# Nanobody edits at the surface of TrbA

Target, the conjugal transfer protein TrbA from *Anaerostipes hadrus* (possibly a single domain of it): MENPKNIGEILRVLRIAYDLSITDLSEKIRISKSYITEVEKGKKNPSYKILEKYQEGLNIPKDAFDYMLKRNSKRSISYQKMLLNMLKDVVSL

Starting nanobody: QVQLQESGGGLEQPGGSLRLSCATSGVTGSNNFMGWYRQAPGKQRELVATFNRRLGAAYADFVEGRFTISRDNAKNTVYLQMNGLRPEDTAVYYCHAFPRLSPDSLAENYWGQGTQVTVSS

Here is the predicted structure of the unmutated complex.
């Protein structure tokens, strides 16, 4: 399954939802800071193995993680709406 | 250990007001989300309002401007001011906290015991 075109924005909002700096996230999921930065800016498209590191490192159930990506992949979705969705679907679990 | 204690529920008439309080203890003061969910009989628990330290307050659509969430950081207390109450607001209201995630810890959700809000017409 192809990543959403806005995958970088989704992962950035997810990091903000957990109140993590890029440094905090890098340590938590064991991906370099520069790589995370480029993914969030849309300069790199993360592999499914990289996405697994996000999912597992943040302790998110696989089904919830996949649903989060799908629900927030729509064009023109605001960051505030993404955050509200994540609170409902991921953080409250 | 984190503990959340709600108060301020009760019986009100339609159009009335209540203020819910949630006192927190056992957490350093850096909660990422603090807020309120509600659960009516036979329904799933649903988000009412939350305060995120970066983005401020967010509200479910059904709130329609009637409720206001606020936080007193000095008291580690979150409030929900409920105005324009309606019978459909009848539910148990739960305080919720999600502390800041750290590199060495797993995220945990903390829930209060709930406070009953009843709006009878």

The site combined a hydrophobic helical surface (target Ile16, Ala17, Tyr18, Leu83, Leu84, Leu87 and Val91) with charged neighbors, including target Asp19, Asp24 and Lys28. All three complementarity-determining regions (CDRs) of the binder reached it. Numbering is sequential along each chain and follows no antibody scheme.

All structures and binding effects were predicted by computation, and none was measured. Each variant edited the binder and was compared with the reference, meaning the best design so far.

## 1. Positions 33 and 101

Tyrosine was put in place of Phe33, which lay against target Ala17, Leu83, Leu87 and Val91, and tryptophan in place of Leu101, which touched target Tyr18, Leu20 and Lys28. The pair was predicted to be deleterious. No reliable binding geometry emerged; either enlarged side chain may have crowded the interface.

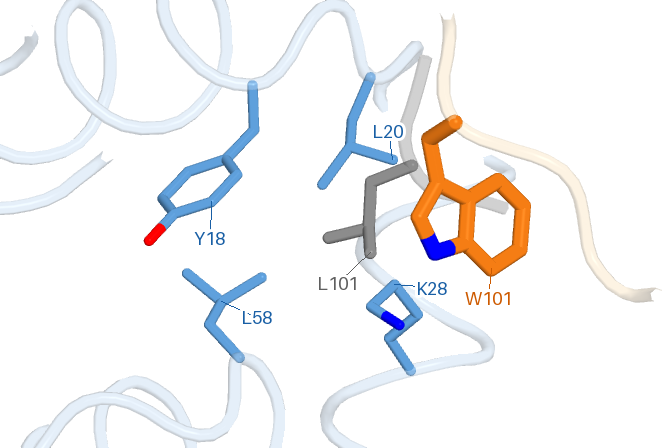
Tryptophan in place of Leu101 near target Tyr18, Leu20, Lys28 and Leu58, with the old side chain gray, the new one orange and target residues blue. These views use one predicted model apiece and draw its polar contacts as dashes; the text follows the consensus of the predictions, so the two can differ.

## 2. Positions 54 and 55

This variant carried tyrosine in place of Arg54 and aspartate in place of Leu55. The arginine had touched target Ile16 and formed a salt bridge with Asp19, while the leucine met target Leu83. Computed binding went down, and the placement was uncertain. Losing the bridge or bringing charge to a hydrophobic surface could each be responsible.

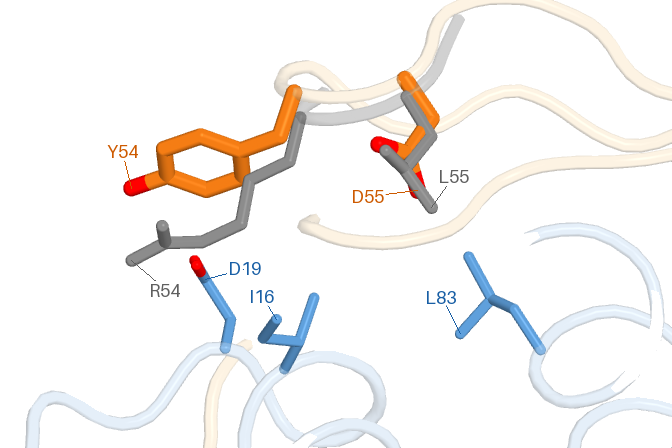
Tyr54 and Asp55 laid onto the earlier pose, with target Ile16, Asp19 and Leu83.

## 3. Position 52

Isoleucine was tested in place of Asn52, a CDR2 residue resting against target Leu83. The variant ranked lower. Its complex was too uncertain to explain why, but a hydrophobic neighbor evidently did not guarantee a benefit from a hydrophobic edit.

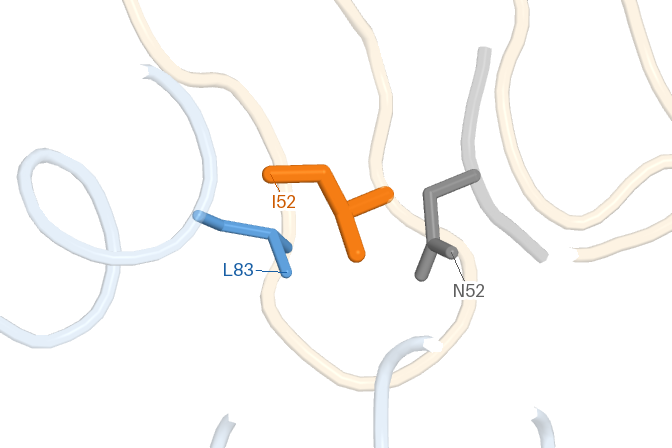
Isoleucine in place of Asn52, beside target Leu83.

## 4. Positions 33 and 55

Tyrosine in place of Phe33 was combined with threonine in place of Leu55. Both original residues touched target Leu83, with Phe33 also covering Ala17, Leu87 and Val91. Computed binding fell sharply, leaving no dependable model. Added hydroxyl groups may have been poorly satisfied on this nonpolar patch.

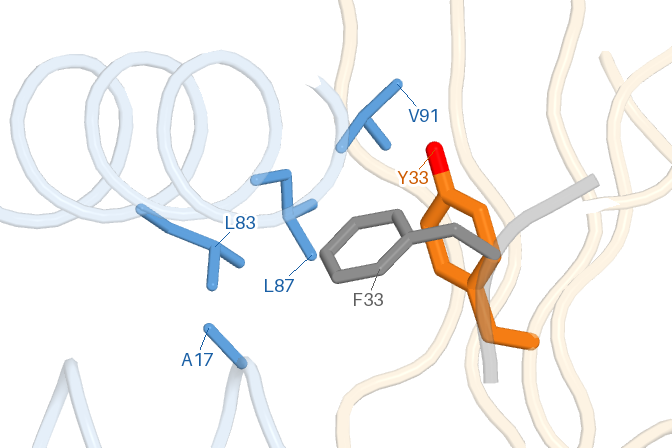
Tyrosine in place of Phe33, with target Ala17, Leu83, Leu87 and Val91.

## 5. Position 33

Arginine in place of Phe33 changed the CDR1 contact with target Ala17, Leu83, Leu87 and Val91. The edit was predicted to be deleterious. The binder could not be placed reliably, plausibly because burying a charge among hydrophobic side chains is costly.

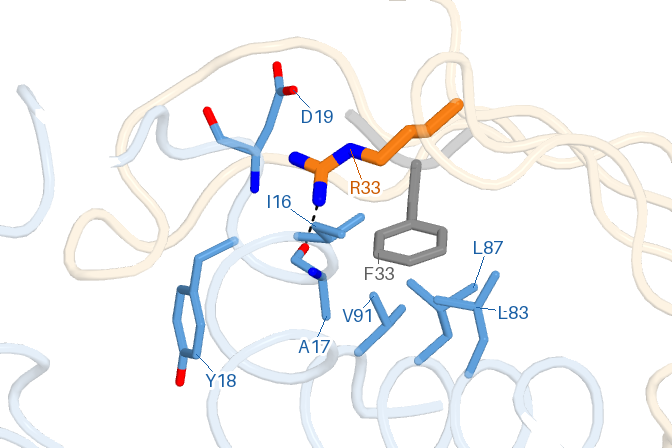
Arginine in place of Phe33, amid target residues including Ala17, Asp19, Leu83 and Leu87.

## 6. Positions 33 and 109

Tyrosine in place of Phe33, on the same hydrophobic patch, accompanied phenylalanine in place of Asn109, which had hydrogen-bonded to the target Val91 backbone and touched Ser92. The variant ranked lower, with an unresolved arrangement. Phenylalanine cannot make side-chain hydrogen bonds, which may have mattered. Tyr33 was again a suspect, but had never appeared alone.

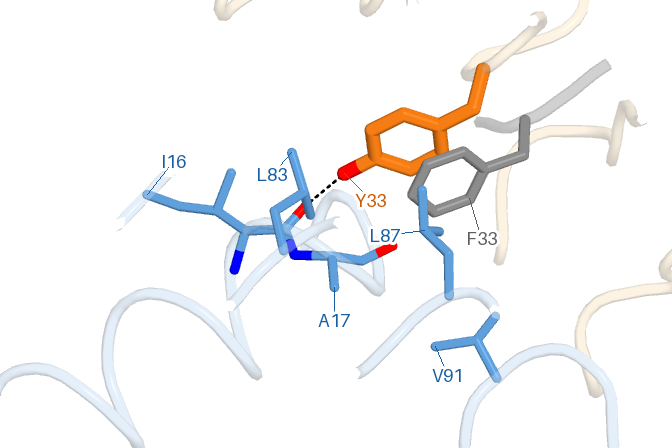
Tyrosine in place of Phe33, near target Ile16, Ala17, Leu83, Leu87 and Val91.

## 7. Position 96

Isoleucine was introduced in place of His96, which only grazed target Leu87 and Ser92 from the base of CDR3. Computed binding went down and the geometry became doubtful. Such faint original contacts did not explain the loss.

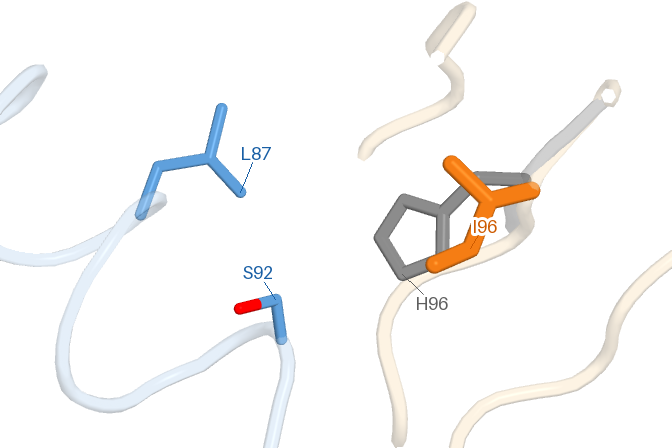
Ile96 laid onto the earlier pose, with target Leu87 and Ser92.

## 8. Positions 33 and 54

The edits were leucine in place of Phe33, on the hydrophobic patch, and glutamate in place of Arg54, which contacted target Ile16 and Asp19. Together they were predicted to be beneficial, and both entered the reference.

The binder shifted. Leu33 met target Ala17, Asp19 and Leu87, while Glu54 kept the Ile16 contact and formed salt bridges with target Arg12 and Arg15. Binder Asn52, Phe98 and Trp111 gained contacts, although binder Asn32 and Arg53 lost theirs around target Asp19. A smaller hydrophobe and an acid facing arginines probably suited the new position, but their contributions were not separated.

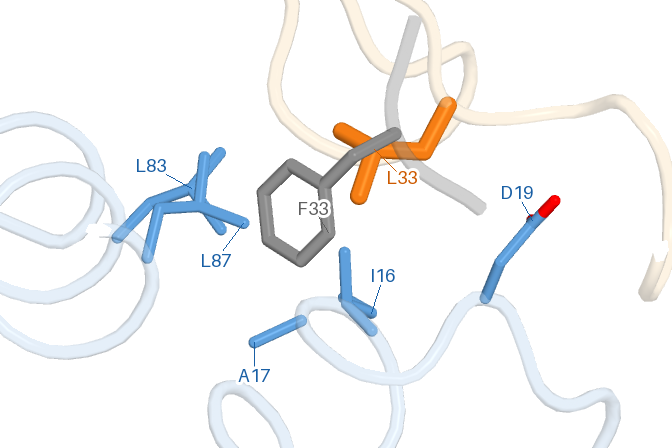
Leucine in place of Phe33, with the old binder laid onto the new pose, near target Ile16, Ala17, Asp19, Leu83 and Leu87.

## 9. Positions 103 and 107

CDR3 received arginine in place of Pro103, which brushed target Lys28, and proline in place of Ala107, which had no consistent partner. Computed binding went up, and both edits were kept. Arg103 formed a salt bridge with target Asp24, and Pro107 lay against target Tyr18. Binder Leu106 gained target Lys28 and Leu58, while binder Phe98 left Leu87. Charge pairing and a stiffer loop may both have helped.

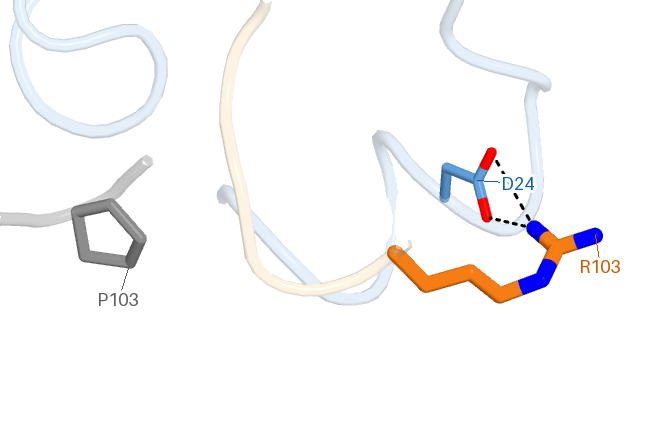
Arginine in place of Pro103 beside target Asp24, with the old binder laid onto the new pose.

## 10. Positions 56 and 107

Arginine went in place of Gly56, which made no lasting target contact, and valine in place of Pro107, the partner of target Tyr18. The variant ranked far lower and yielded no trustworthy complex. Glycine and proline have distinctive backbone preferences, so either edit could have distorted its loop.

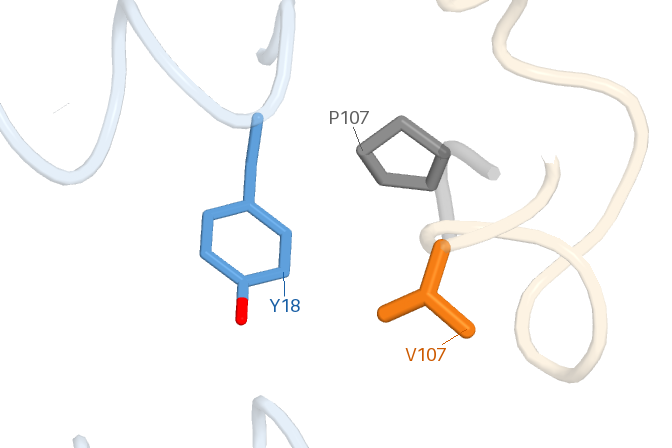
Valine in place of Pro107, beside target Tyr18.

## 11. Positions 58 and 100

Serine in place of Ala58, which touched target Gln80 and Leu84, was paired with glycine in place of Arg100. That arginine contacted target Asp19 and Leu20, hydrogen-bonded to the Asp19 backbone and formed a salt bridge with Asp24. The pair was predicted to be strongly deleterious. Ser58 kept both contacts, but Gly100 only skimmed Asp19, and binder Leu106 lost its partners. Removing the arginine was the likelier cause.

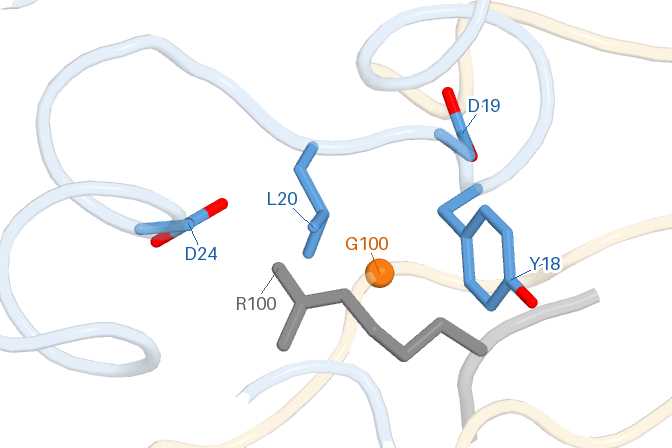
Glycine in place of Arg100, with target Tyr18, Asp19, Leu20 and Asp24.

## 12. Positions 32 and 109

This variant had arginine in place of Asn32, marginally touching target Asp19, and tyrosine in place of Asn109, resting on target Val91. Computed binding dropped steeply. Arg32 gained no salt bridge, and Tyr109 merely grazed target Leu93. Binder Arg100 switched its bridge from target Asp24 to Asp19, and binder Leu106 left Lys28, suggesting that added bulk disturbed CDR3.

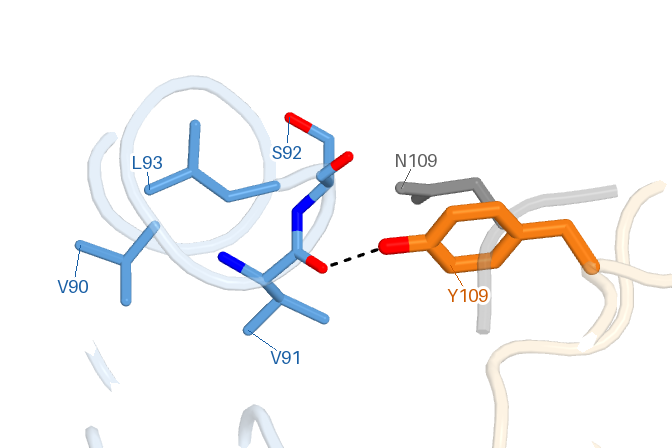
Tyrosine in place of Asn109, near target Val90, Val91, Ser92 and Leu93.

## 13. Position 105

Valine was placed in CDR3 in place of Ser105, which lightly touched target Lys28. The variant ranked higher and became the reference. Val105 made the same faint contact, so the interface offered no explanation; an effect on loop shape was possible.

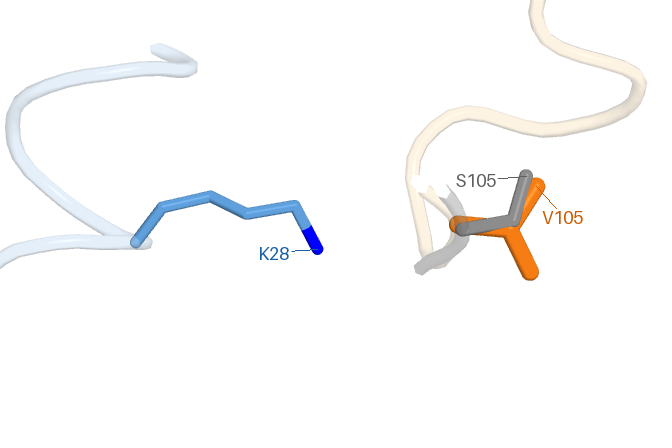
Valine in place of Ser105, beside target Lys28.

## 14. Positions 52 and 106

Methionine in place of Asn52, now just reaching target Ile16 and Leu83, came with lysine in place of Leu106, which lay against target Lys28 and Leu58. Computed binding went down markedly, without a credible placement. Lys106 may have been repelled by target Lys28, although a hydrophobic edit at position 52 had already ranked lower alone.

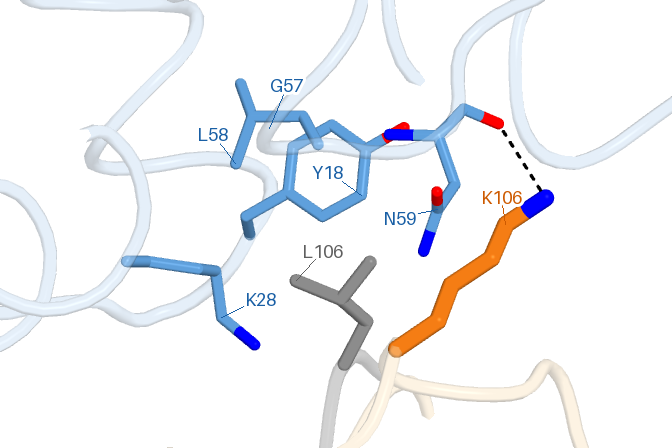
Lysine in place of Leu106, near target Tyr18, Lys28 and Leu58.

## 15. Positions 50 and 55

Valine was put in place of Thr50, which touched target Leu83 and Leu87, and alanine in place of Leu55. The leucine contacted target Val13, Ile16, Tyr79 and Leu83, with a backbone hydrogen bond to Gln80. The variant ranked much lower. Val50 added target Leu84, but Ala55 retained only Tyr79, and binder Leu33 lost Leu83. Alanine probably left the hydrophobic recess underfilled.

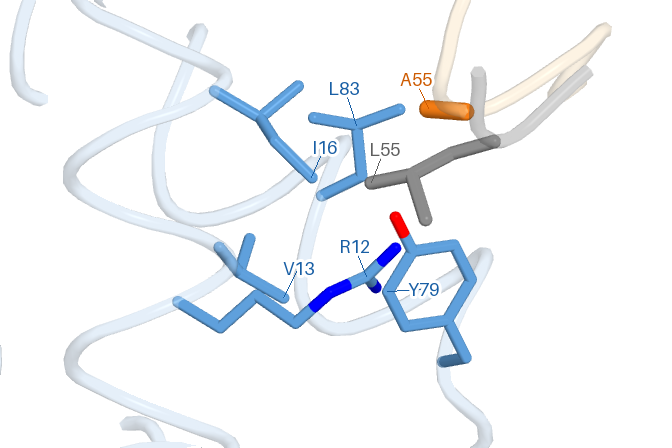
Alanine in place of Leu55, with target Arg12, Val13, Ile16, Tyr79 and Leu83.

## 16. Positions 103 and 107

Proline in place of Arg103 and alanine in place of Pro107 restored the starting residues at the contacts with target Asp24 and Tyr18. The reversal was predicted to be highly deleterious. Pro103 only brushed target Lys28 and Gly57, Ala107 had no stable partner, and binder Phe98 also lost Tyr18. This supported the value of Arg103 and Pro107 as a pair.

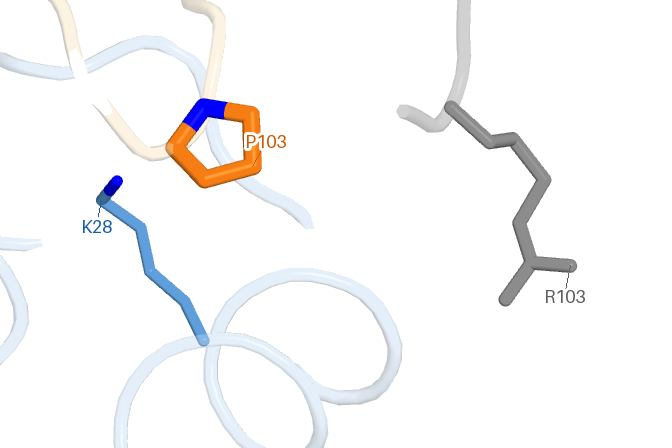
Proline in place of Arg103 near target Lys28, with the old binder laid onto the new pose.

## 17. Positions 96 and 100

Asparagine was introduced in place of both His96, now against target Leu87 and Val91, and Arg100, which engaged target Asp19, Leu20 and Asp24. Computed binding fell substantially. The binder moved, neither asparagine held a contact, and binder Arg103 lost its bridge to Asp24. The shorter, neutral side chains probably lacked the necessary reach and, at position 100, the charge.

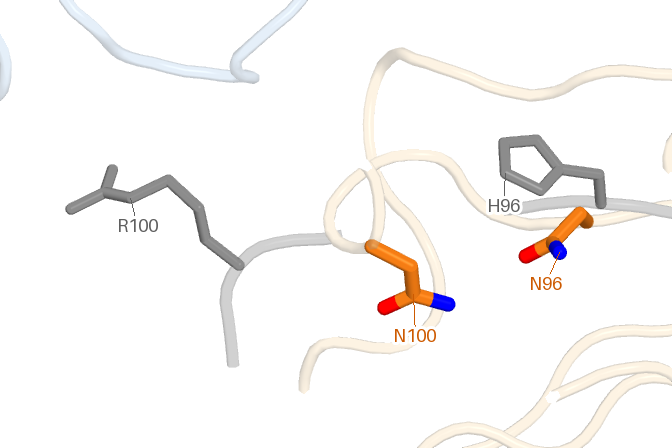
Asn96 and Asn100, with the old binder laid onto the new pose and no target residue close enough to draw.

## 18. Position 109

Arginine was tested in place of Asn109, which touched target Val91 and hydrogen-bonded to the Val90 backbone. The variant ranked lower. Arg109 bonded to the target Leu87 backbone instead. Despite gains elsewhere, binder Leu33 lost target Leu83 and Leu87, and binder Leu47 lost Lys88. As with the aromatic edits here, excess size was a plausible cause.

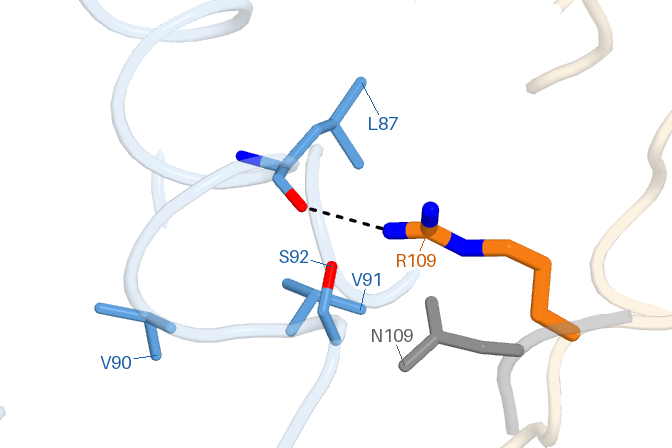
Arginine in place of Asn109, with target Leu87, Val90, Val91 and Ser92.

## 19. Positions 99 and 104

Leucine went in place of Pro99, which had no persistent target contact, and serine in place of Asp104, which made a backbone hydrogen bond with target Lys28. Computed binding went up, and both edits were retained. Leu99 remained without a partner and Ser104 only grazed Lys28. However, binder Asn32 gained hydrogen bonds to the target Ile16 and Ala17 backbones, and binder Asn109 to that of Val91. The benefit was probably indirect, through loop positioning.

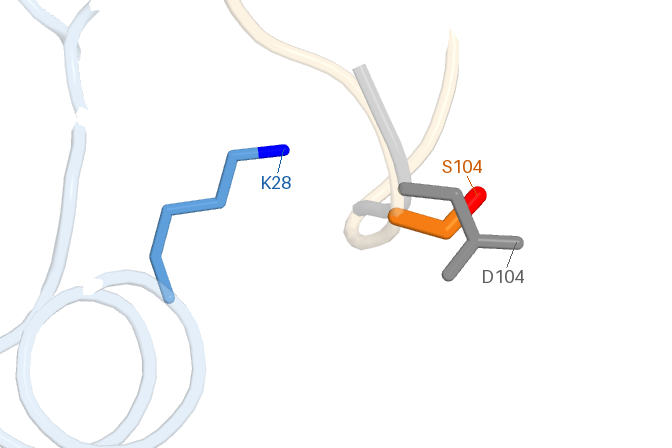
Serine in place of Asp104, beside target Lys28.

## The resulting design

Variant 19 was the best overall, ranking far higher than the start with a confidently predicted interface. It carried Leu33, Glu54, Leu99, Arg103, Ser104, Val105 and Pro107.

Final nanobody: QVQLQESGGGLEQPGGSLRLSCATSGVTGSNNLMGWYRQAPGKQRELVATFNRELGAAYADFVEGRFTISRDNAKNTVYLQMNGLRPEDTAVYYCHAFLRLSRSVLPENYWGQGTQVTVSS

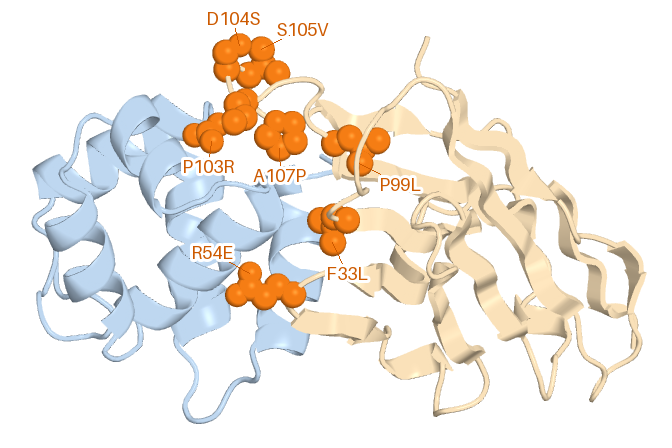
The final complex, with the target pale blue, the binder pale orange and side chains that differ from the start shown as orange spheres.

## What the predictions favored

The predictions favored hydrophobic coverage of the target's helices. Binder Leu33, Leu47 and Thr50 covered the surface around target Leu83, Leu84 and Leu87, and binder Leu55 met target Ile16 and Tyr79. Binder Phe98 and Pro107 lay against target Tyr18, with binder Leu106 beside target Lys28 and Leu58.

Around this core they favored complementary charge: binder Glu54 facing target Arg12, framework Asp61 facing target Lys81, and binder Arg53, Arg100 and Arg103 facing target Asp19 or Asp24. Compact asparagines at binder positions 32 and 109 supplied hydrogen bonds to the target backbone.

Changes to avoid, many tested only in pairs, included tyrosine or arginine at binder position 33, small or polar residues at 55, hydrophobic replacements at 52, lysine at 106, bulk at 109, and loss of His96, Arg100 or the Arg103 and Pro107 pair. Gains from edits with little direct contact suggested that the modelled binding also depended on the shape of CDR3.